A binder for this site had to satisfy two kinds of chemistry at once. The surface offered β-strands, with backbone groups that could take hydrogen bonds, beside a short helix where a hydrophobic side chain lay next to acidic ones. The target was an archaeal Hsp20/alpha crystallin family protein from Halobacteria, and the binder was a nanobody. All complexes here were modeled, and every binding outcome is a prediction drawn from them, not a measurement.

Target sequence: MPSATHTTTQFPTRAVHDRSTGRLTVVVDALPAPVDDITVTASSTRVYLRIEQEDTTFERVVSPPVRLEEFTDDREAVYNNGVLTVTVGTERRYGH

Starting nanobody: QVQLQESGGGLVQAGGSLRLTCALSERSSRLVVMGWFRQPPGKEREFVASLRWSDGSTHYTDSVKGRFTISRDNAENTLYLQMNSLKTEDTAVYYCAAKISTDGPGRVPIRYWGQGTQVTVSS

Folding the sequences together gives this model.
Amino acid sequence: MPSATHTTTQFPTRAVHDRSTGRLTVVVDALPAPVDDITVTASSTRVYLRIEQEDTTFERVVSPPVRLEEFTDDREAVYNNGVLTVTVGTERRYGH
Amino acid sequence: QVQLQESGGGLVQAGGSLRLTCALSERSSRLVVMGWFRQPPGKEREFVASLRWSDGSTHYTDSVKGRFTISRDNAENTLYLQMNSLKTEDTAVYYCAAKISTDGPGRVPIRYWGQGTQVTVSS
Repeated sequence: MPSATHTTTQFPTRAVHDRSTGRLTVVVDALPAPVDDITVTASSTRVYLRIEQEDTTFERVVSPPVRLEEFTDDREAVYNNGVLTVTVGTERRYGH
Repeated sequence: QVQLQESGGGLVQAGGSLRLTCALSERSSRLVVMGWFRQPPGKEREFVASLRWSDGSTHYTDSVKGRFTISRDNAENTLYLQMNSLKTEDTAVYYCAAKISTDGPGRVPIRYWGQGTQVTVSS
């Protein structure tokens, strides 16, 4: 069970799922974090974001928004002007 | 917070030369690759050249080989694109780009872009 005991709201985060294209976009206002303090990882079941500041850590775990869907390997992250944009593909699990 | 800043664009006659500069305002210990992309009028952004930060190896798109040279300064704070024998089809907004590795399983590399500098090649 991942638990971020010091998760804060200082880095506003939004997520938008486009079902027609099968993509989830997560946008984080990460100012003033330098890119070296930011970590993004993804698996079929989660997207993990971490932003480390001097004395604090922001963490966010995002699960696939639709039941029986998984994240794909189609993944990207762009960080510009203090805005982190993470895009990941989604797809239904086959066979039910 | 601007991390990459391009300069050196401008208007130049065909056959001429320009040198683009990209300043790194924030150093990253995880920097993997820097490079140049360009967006010609009415077209999508396309790859031009890259430089691997670990060993300095370079890669170029075919249309610029022999004419363009990517390099960096000794302090590794500045990326250059020397553009020789310019052609009208080289007209574009040129963007500096960087790719940062992310540690751990399932890593997603983080990319960031400069704001762009216009290069216009007139006949």

Numbering runs sequentially along each chain, without an antibody scheme. At the start, the binder's CDR1 met the target's helix at V35 and D36, while CDR3 hydrogen-bonded to strand backbone at target V40, A42, A77 and Y79. Each step edited the best design so far, called the parent. Edited residues are always the binder's.

The first step was R111P+Y112K, in CDR3. R111 had paired its backbone with target A77 and Y79, and Y112 had lightly touched V35, Y79 and N80. Predicted affinity fell sharply. K112 formed a salt bridge with target D36, but the pairing vanished, the binder shifted and CDR1 lost several hydrogen bonds. Proline has no backbone NH to donate, which probably contributed.

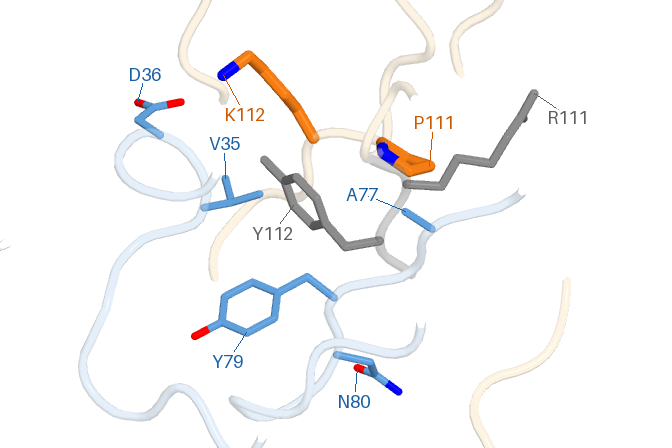
R111P+Y112K near target D36, A77 and Y79, with old side chains gray, new ones orange and target residues blue. The close-ups each come from a single predicted structure, whose polar contacts are dashed; the discussion ignores those that don't recur across predictions.

Next came E26W+I100K. E26 in CDR1 had grazed target P34 and V35, and I100 in CDR3 had packed against V35. The variant was a far poorer predicted binder. It docked differently, with neither new residue in steady contact. Trading a hydrophobic contact for a charge may have hurt, though the bulky tryptophan could share the blame.

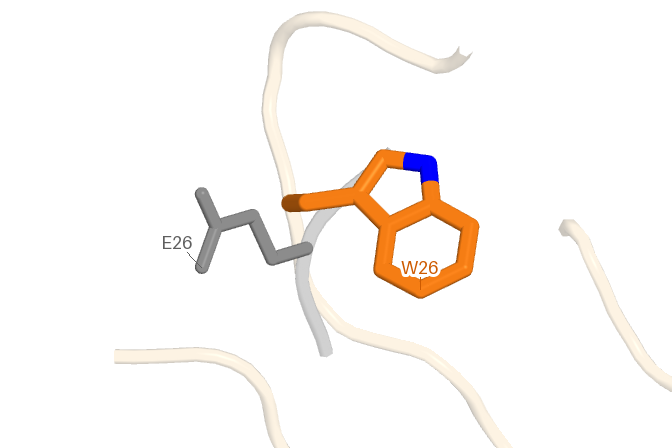
E26W, with no target residue near enough to draw.

S28Y+R30M changed two CDR1 residues that hydrogen-bonded to the target: S28 to D36, and R30 to the backbone of V35 and I38. R30 also made a salt bridge with D36. The pair was predicted to impair binding. The binder shifted, Y28 only brushed the helix, M30 had no steady contact, and S29 lost its bond to D36. This acidic spot apparently needed well-placed hydrogen-bond donors.

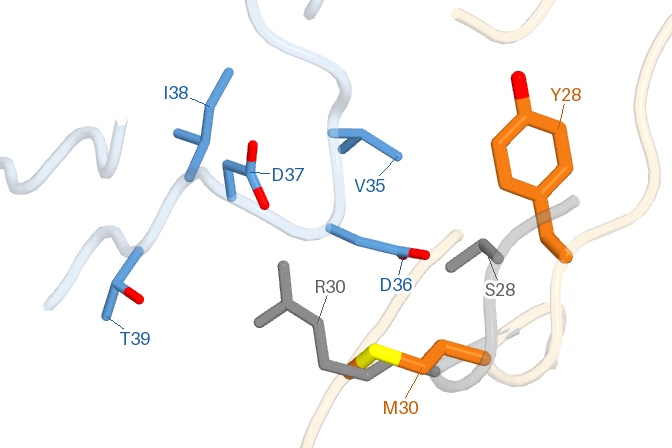
S28Y+R30M beside target V35, D36 and I38.

In P105A+I110G, the proline had hardly touched target T41, whereas the isoleucine had rested on V35, I38 and V40. This variant came out far behind in the prediction. No reliable binding pose emerged. Glycine would leave that hydrophobic patch uncovered, and both edits could have loosened CDR3.

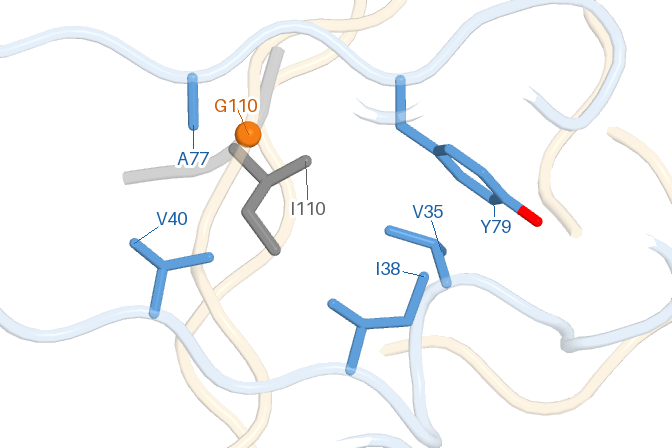
I110G overlaid on the parent's pose, near target V35, I38 and V40.

V108N+P109R followed. V108 had bonded backbone to backbone with target V40 and packed against V40, T41, R75 and E76, while P109 had skimmed A77. Predicted affinity dropped steeply. The model could not place the binder with confidence. Plausibly, the loop missed the strand-favoring valine, the rigid proline, or both.

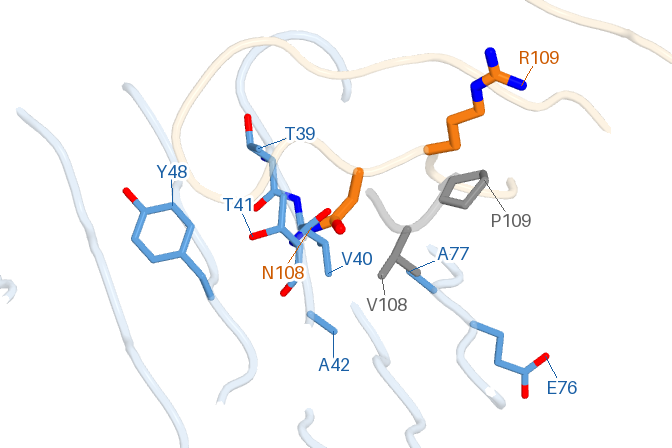
V108N+P109R overlaid on the parent's pose, near target V40, T41, E76 and A77.

P105G+R111P removed the proline near target T41 and put one where R111 had paired with A77 and Y79. The result was a much poorer predicted binder. Its placement was uncertain too. Both variants with P111 had now fared badly, consistent with a need for the backbone NH there, although neither tested the edit alone.

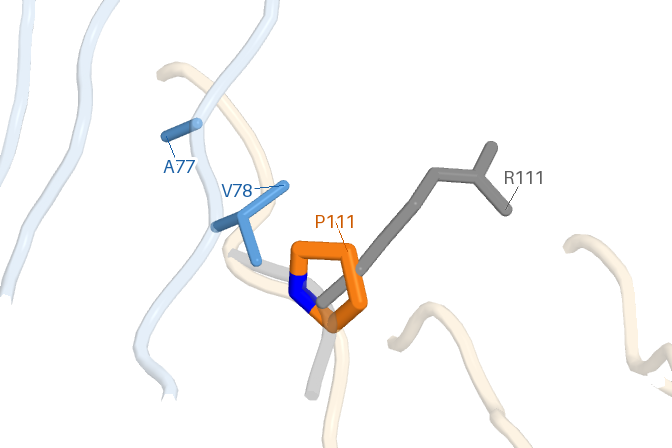
R111P next to target A77 and V78.

R30K+G106D altered the arginine that reached the target's helix and a CDR3 glycine whose backbone bonded to A42. Predicted affinity was essentially unchanged, and the parent stayed. K30 kept only a faint contact with D36, while D106 preserved the backbone bond and added packing on A42. Either the arginine's bonds were dispensable or a gain offset their loss.

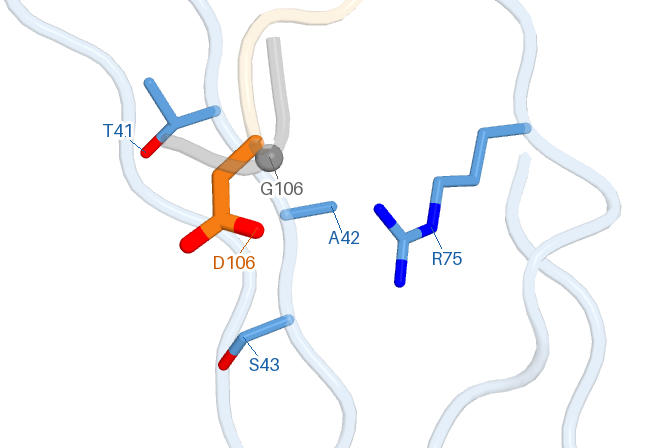
G106D beside target T41, A42 and R75.

G106Q+I110L revisited the glycine at target A42 and the isoleucine on V35, I38 and V40. It came out behind in the prediction. Q106 held the backbone bond, but L110 packed only against I38. Leucine is as large as isoleucine but branches farther from the backbone, so the patch seemed sensitive to shape as well as hydrophobicity.

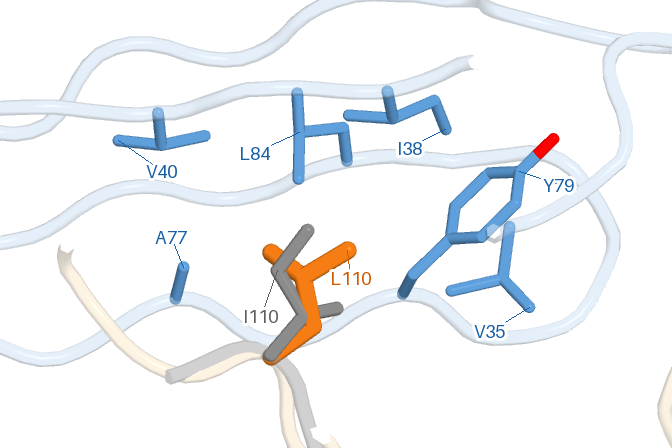
I110L among target V35, I38, V40 and Y79.

With R27N+I100L, the edits fell on a CDR1 arginine that scarcely reached target D36 and the isoleucine against V35. Predicted affinity fell. N27 had no steady contact and L100 barely met V35. Binder S29 and W113 lost their bonds to D36 and N80, though W113 gained packing on V78. A looser fit against V35 was a possible cause.

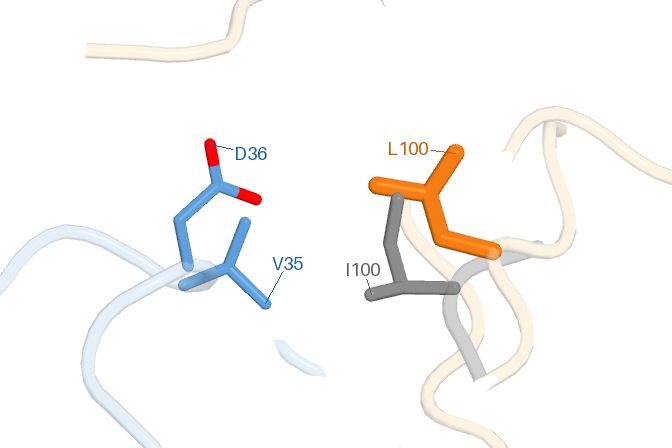
I100L near target V35 and D36.

The step V33A+D103Y changed one residue in CDR1 and one in CDR3, neither in steady contact with the target. The variant was a better predicted binder and became the parent. The new residues made no steady contact either, so direct interactions did not explain the gain. An effect on loop shape, or one less negative charge near an acidic target, was conceivable.

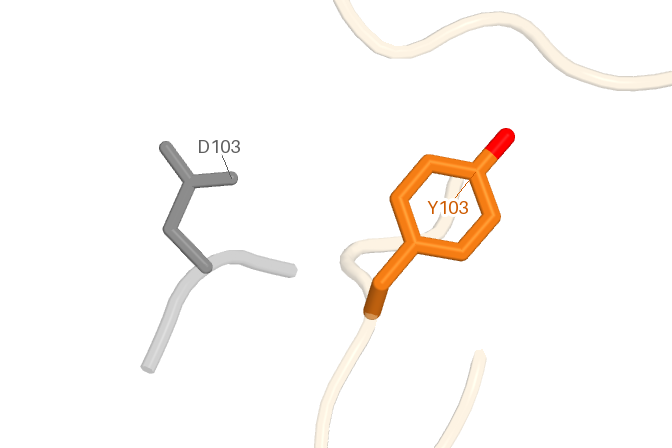
D103Y, with no target residue within drawing range.

G106D+I110V was made on this new parent, where G106 bonded to target A42 and I110 covered V35, I38, V40 and Y79. The edits were predicted to impair binding. D106 kept the bond, but V110 lost I38 and V40. Since D106 had appeared in a neutral step, the likelier cause was valine, β-branched like isoleucine but one carbon smaller.

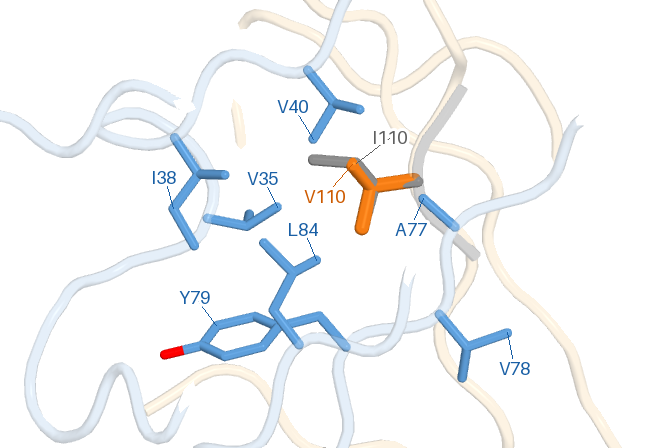
I110V facing target V35, I38, V40 and Y79.

R30K+V108W replaced the arginine bonded to the backbone of target V35 and I38, and the valine lying on V40, T41, R75 and E76. Predicted affinity fell a long way. K30 bonded to D36's backbone instead. W108 stayed paired with V40 and reached A42, V86 and V88, but left T41 and E76. K30 had been tolerated earlier, which suggested that the large ring fitted poorly despite its new contacts.

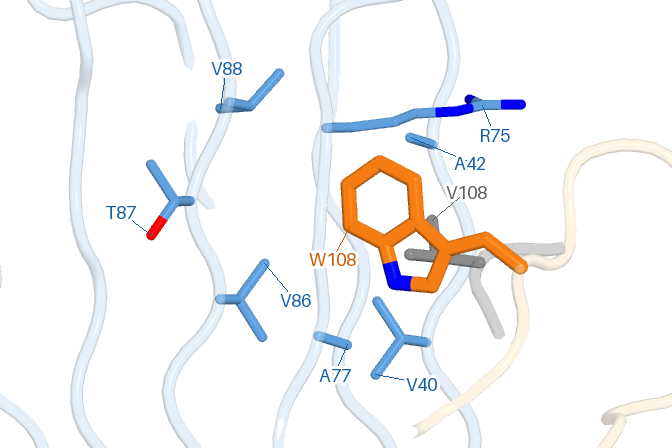
V108W near target V40, A42, R75, V86 and V88.

I100P+Y112S changed two residues that both packed on target V35, with Y112 in this parent also lying against Y79 and N80. The design finished far behind in the prediction. No dependable pose was found. Two hydrophobic contacts had probably been lost together, and proline may also have distorted CDR3.

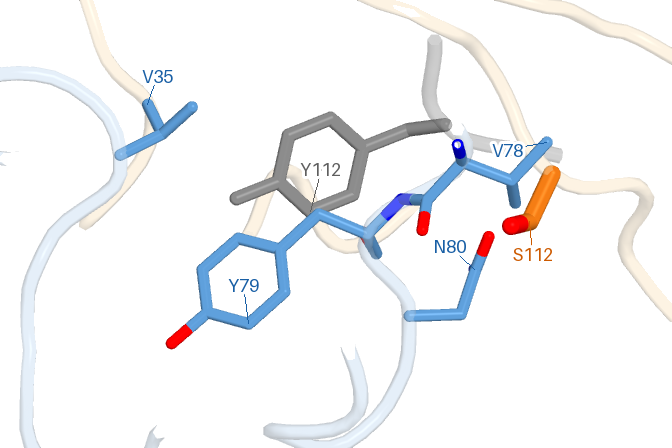
Y112S overlaid on the parent's pose, near target V35, Y79 and N80.

Then came S28T+R111Y. The serine had hydrogen-bonded to target D36, and the arginine had paired through its backbone with A77 and Y79. Predicted affinity rose, and both edits were carried forward. T28 and Y111 kept those bonds. Elsewhere, binder Q3 gained a bond to the backbone of N81, and E26 both bonded to and packed on V35. Threonine and tyrosine may have settled the existing arrangement, but their contributions could not be separated.

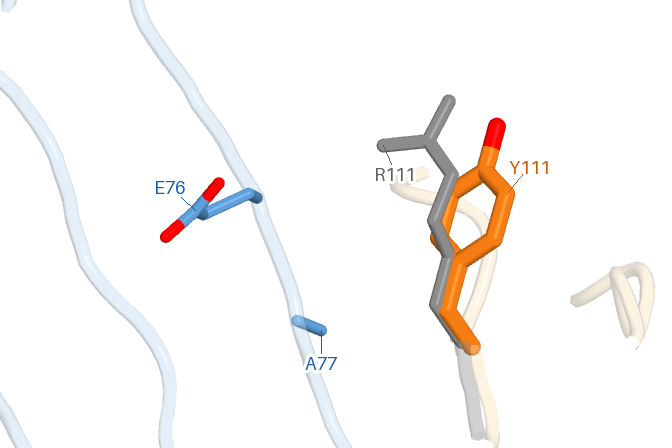
R111Y alongside target E76 and A77.

R27Q+G106N returned to the arginine at the fringe of target D36 and the glycine bonded to A42. The prediction was about level with the parent, which was retained. Q27 stayed peripheral and N106 kept the bond. Every side chain tried at 106 had preserved it, as would be expected of a contact made through the backbone.

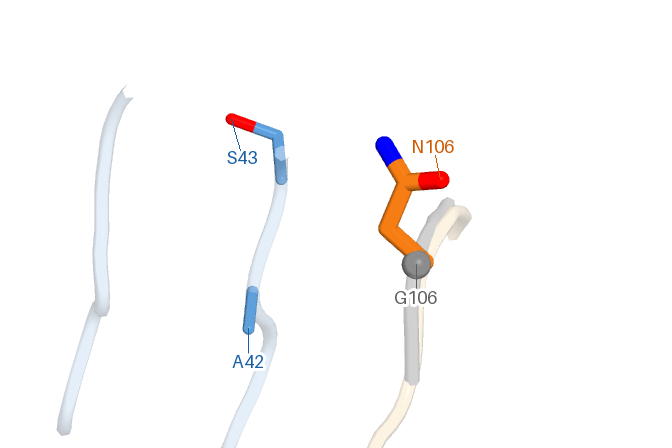
G106N beside target A42 and S43.

R27V+Y111D changed that same marginal arginine and the tyrosine paired with target A77 and Y79. It was predicted to impair binding severely. In a different pose, V27 had no steady contact and D111 paired with V40 and A42 instead. Aspartate is a poor strand former and may have been repelled by nearby target E76, so even a backbone contact could depend on its side chain.

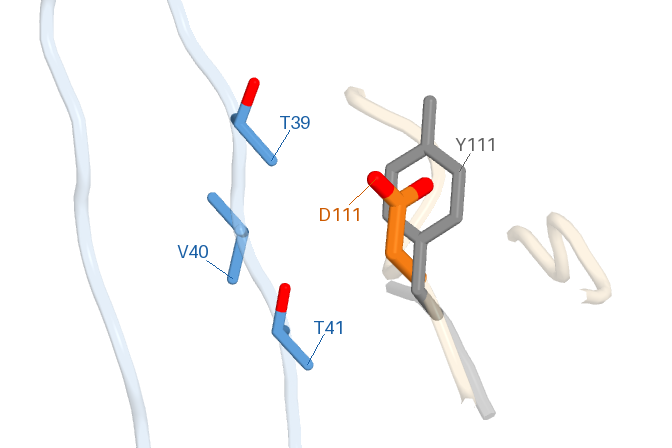
Y111D in the variant's pose, near target T39, V40 and T41.

In I100K+R107V, the isoleucine had packed on target V35, and the arginine had only brushed V40 and T41. The variant was a far poorer predicted binder. K100 still touched V35 and added a salt bridge with D36, while V107 stayed marginal, but the recently gained contacts of binder Q3 and E26 disappeared. The salt bridge apparently could not make up for disturbing the fit around the helix.

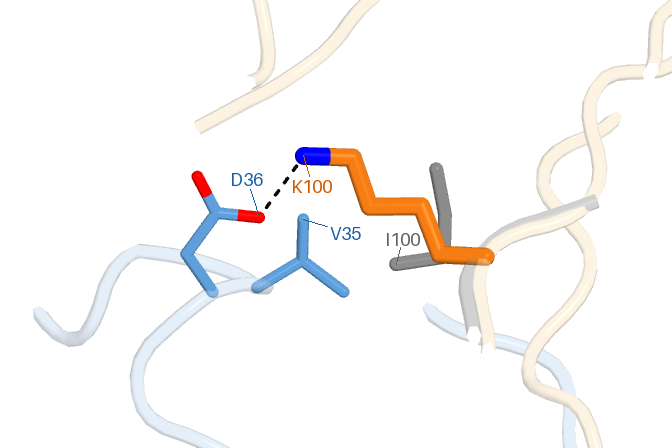
I100K near target V35 and D36.

The best design overall carried S28T+V33A+D103Y+R111Y. It was a far better predicted binder than the starting nanobody, with a confidently modeled interface.

Final sequence: QVQLQESGGGLVQAGGSLRLTCALSERTSRLVAMGWFRQPPGKEREFVASLRWSDGSTHYTDSVKGRFTISRDNAENTLYLQMNSLKTEDTAVYYCAAKISTYGPGRVPIYYWGQGTQVTVSS

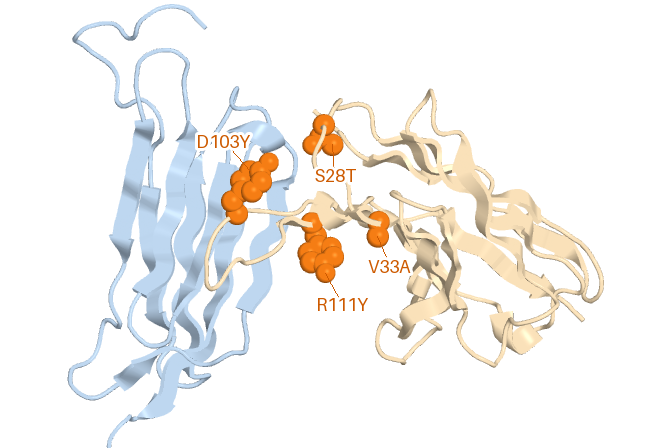
The final complex, with the target pale blue, the binder pale orange and the changed side chains as orange spheres.

Taken together, the predictions favored a CDR3 that paired with the target's strands through the backbone of binder positions 106, 108 and 111. Position 106 accepted glycine or a small polar residue, 108 did best with compact valine, and 111 suited arginine or, in the best design, tyrosine. The hydrophobic patch of target V35, I38, V40 and Y79 was best covered by binder I110, with I100 and Y112 against V35. At target D36 the predictions favored a small hydroxyl residue at binder 28 and a basic one at 30. Binder A33 and Y103 helped as a pair without steady contact.

Because edits came in pairs, the cautions are inferences. The predictions disfavored proline or aspartate at 111, a bulky ring or asparagine at 108, and even conservative replacements for the two isoleucines. Lysines at 100 or 112 reached D36, but only in designs with much lower predicted affinity. What this target seemed to want was intact backbone pairing and closely fitted hydrophobic side chains, ahead of any extra salt bridge.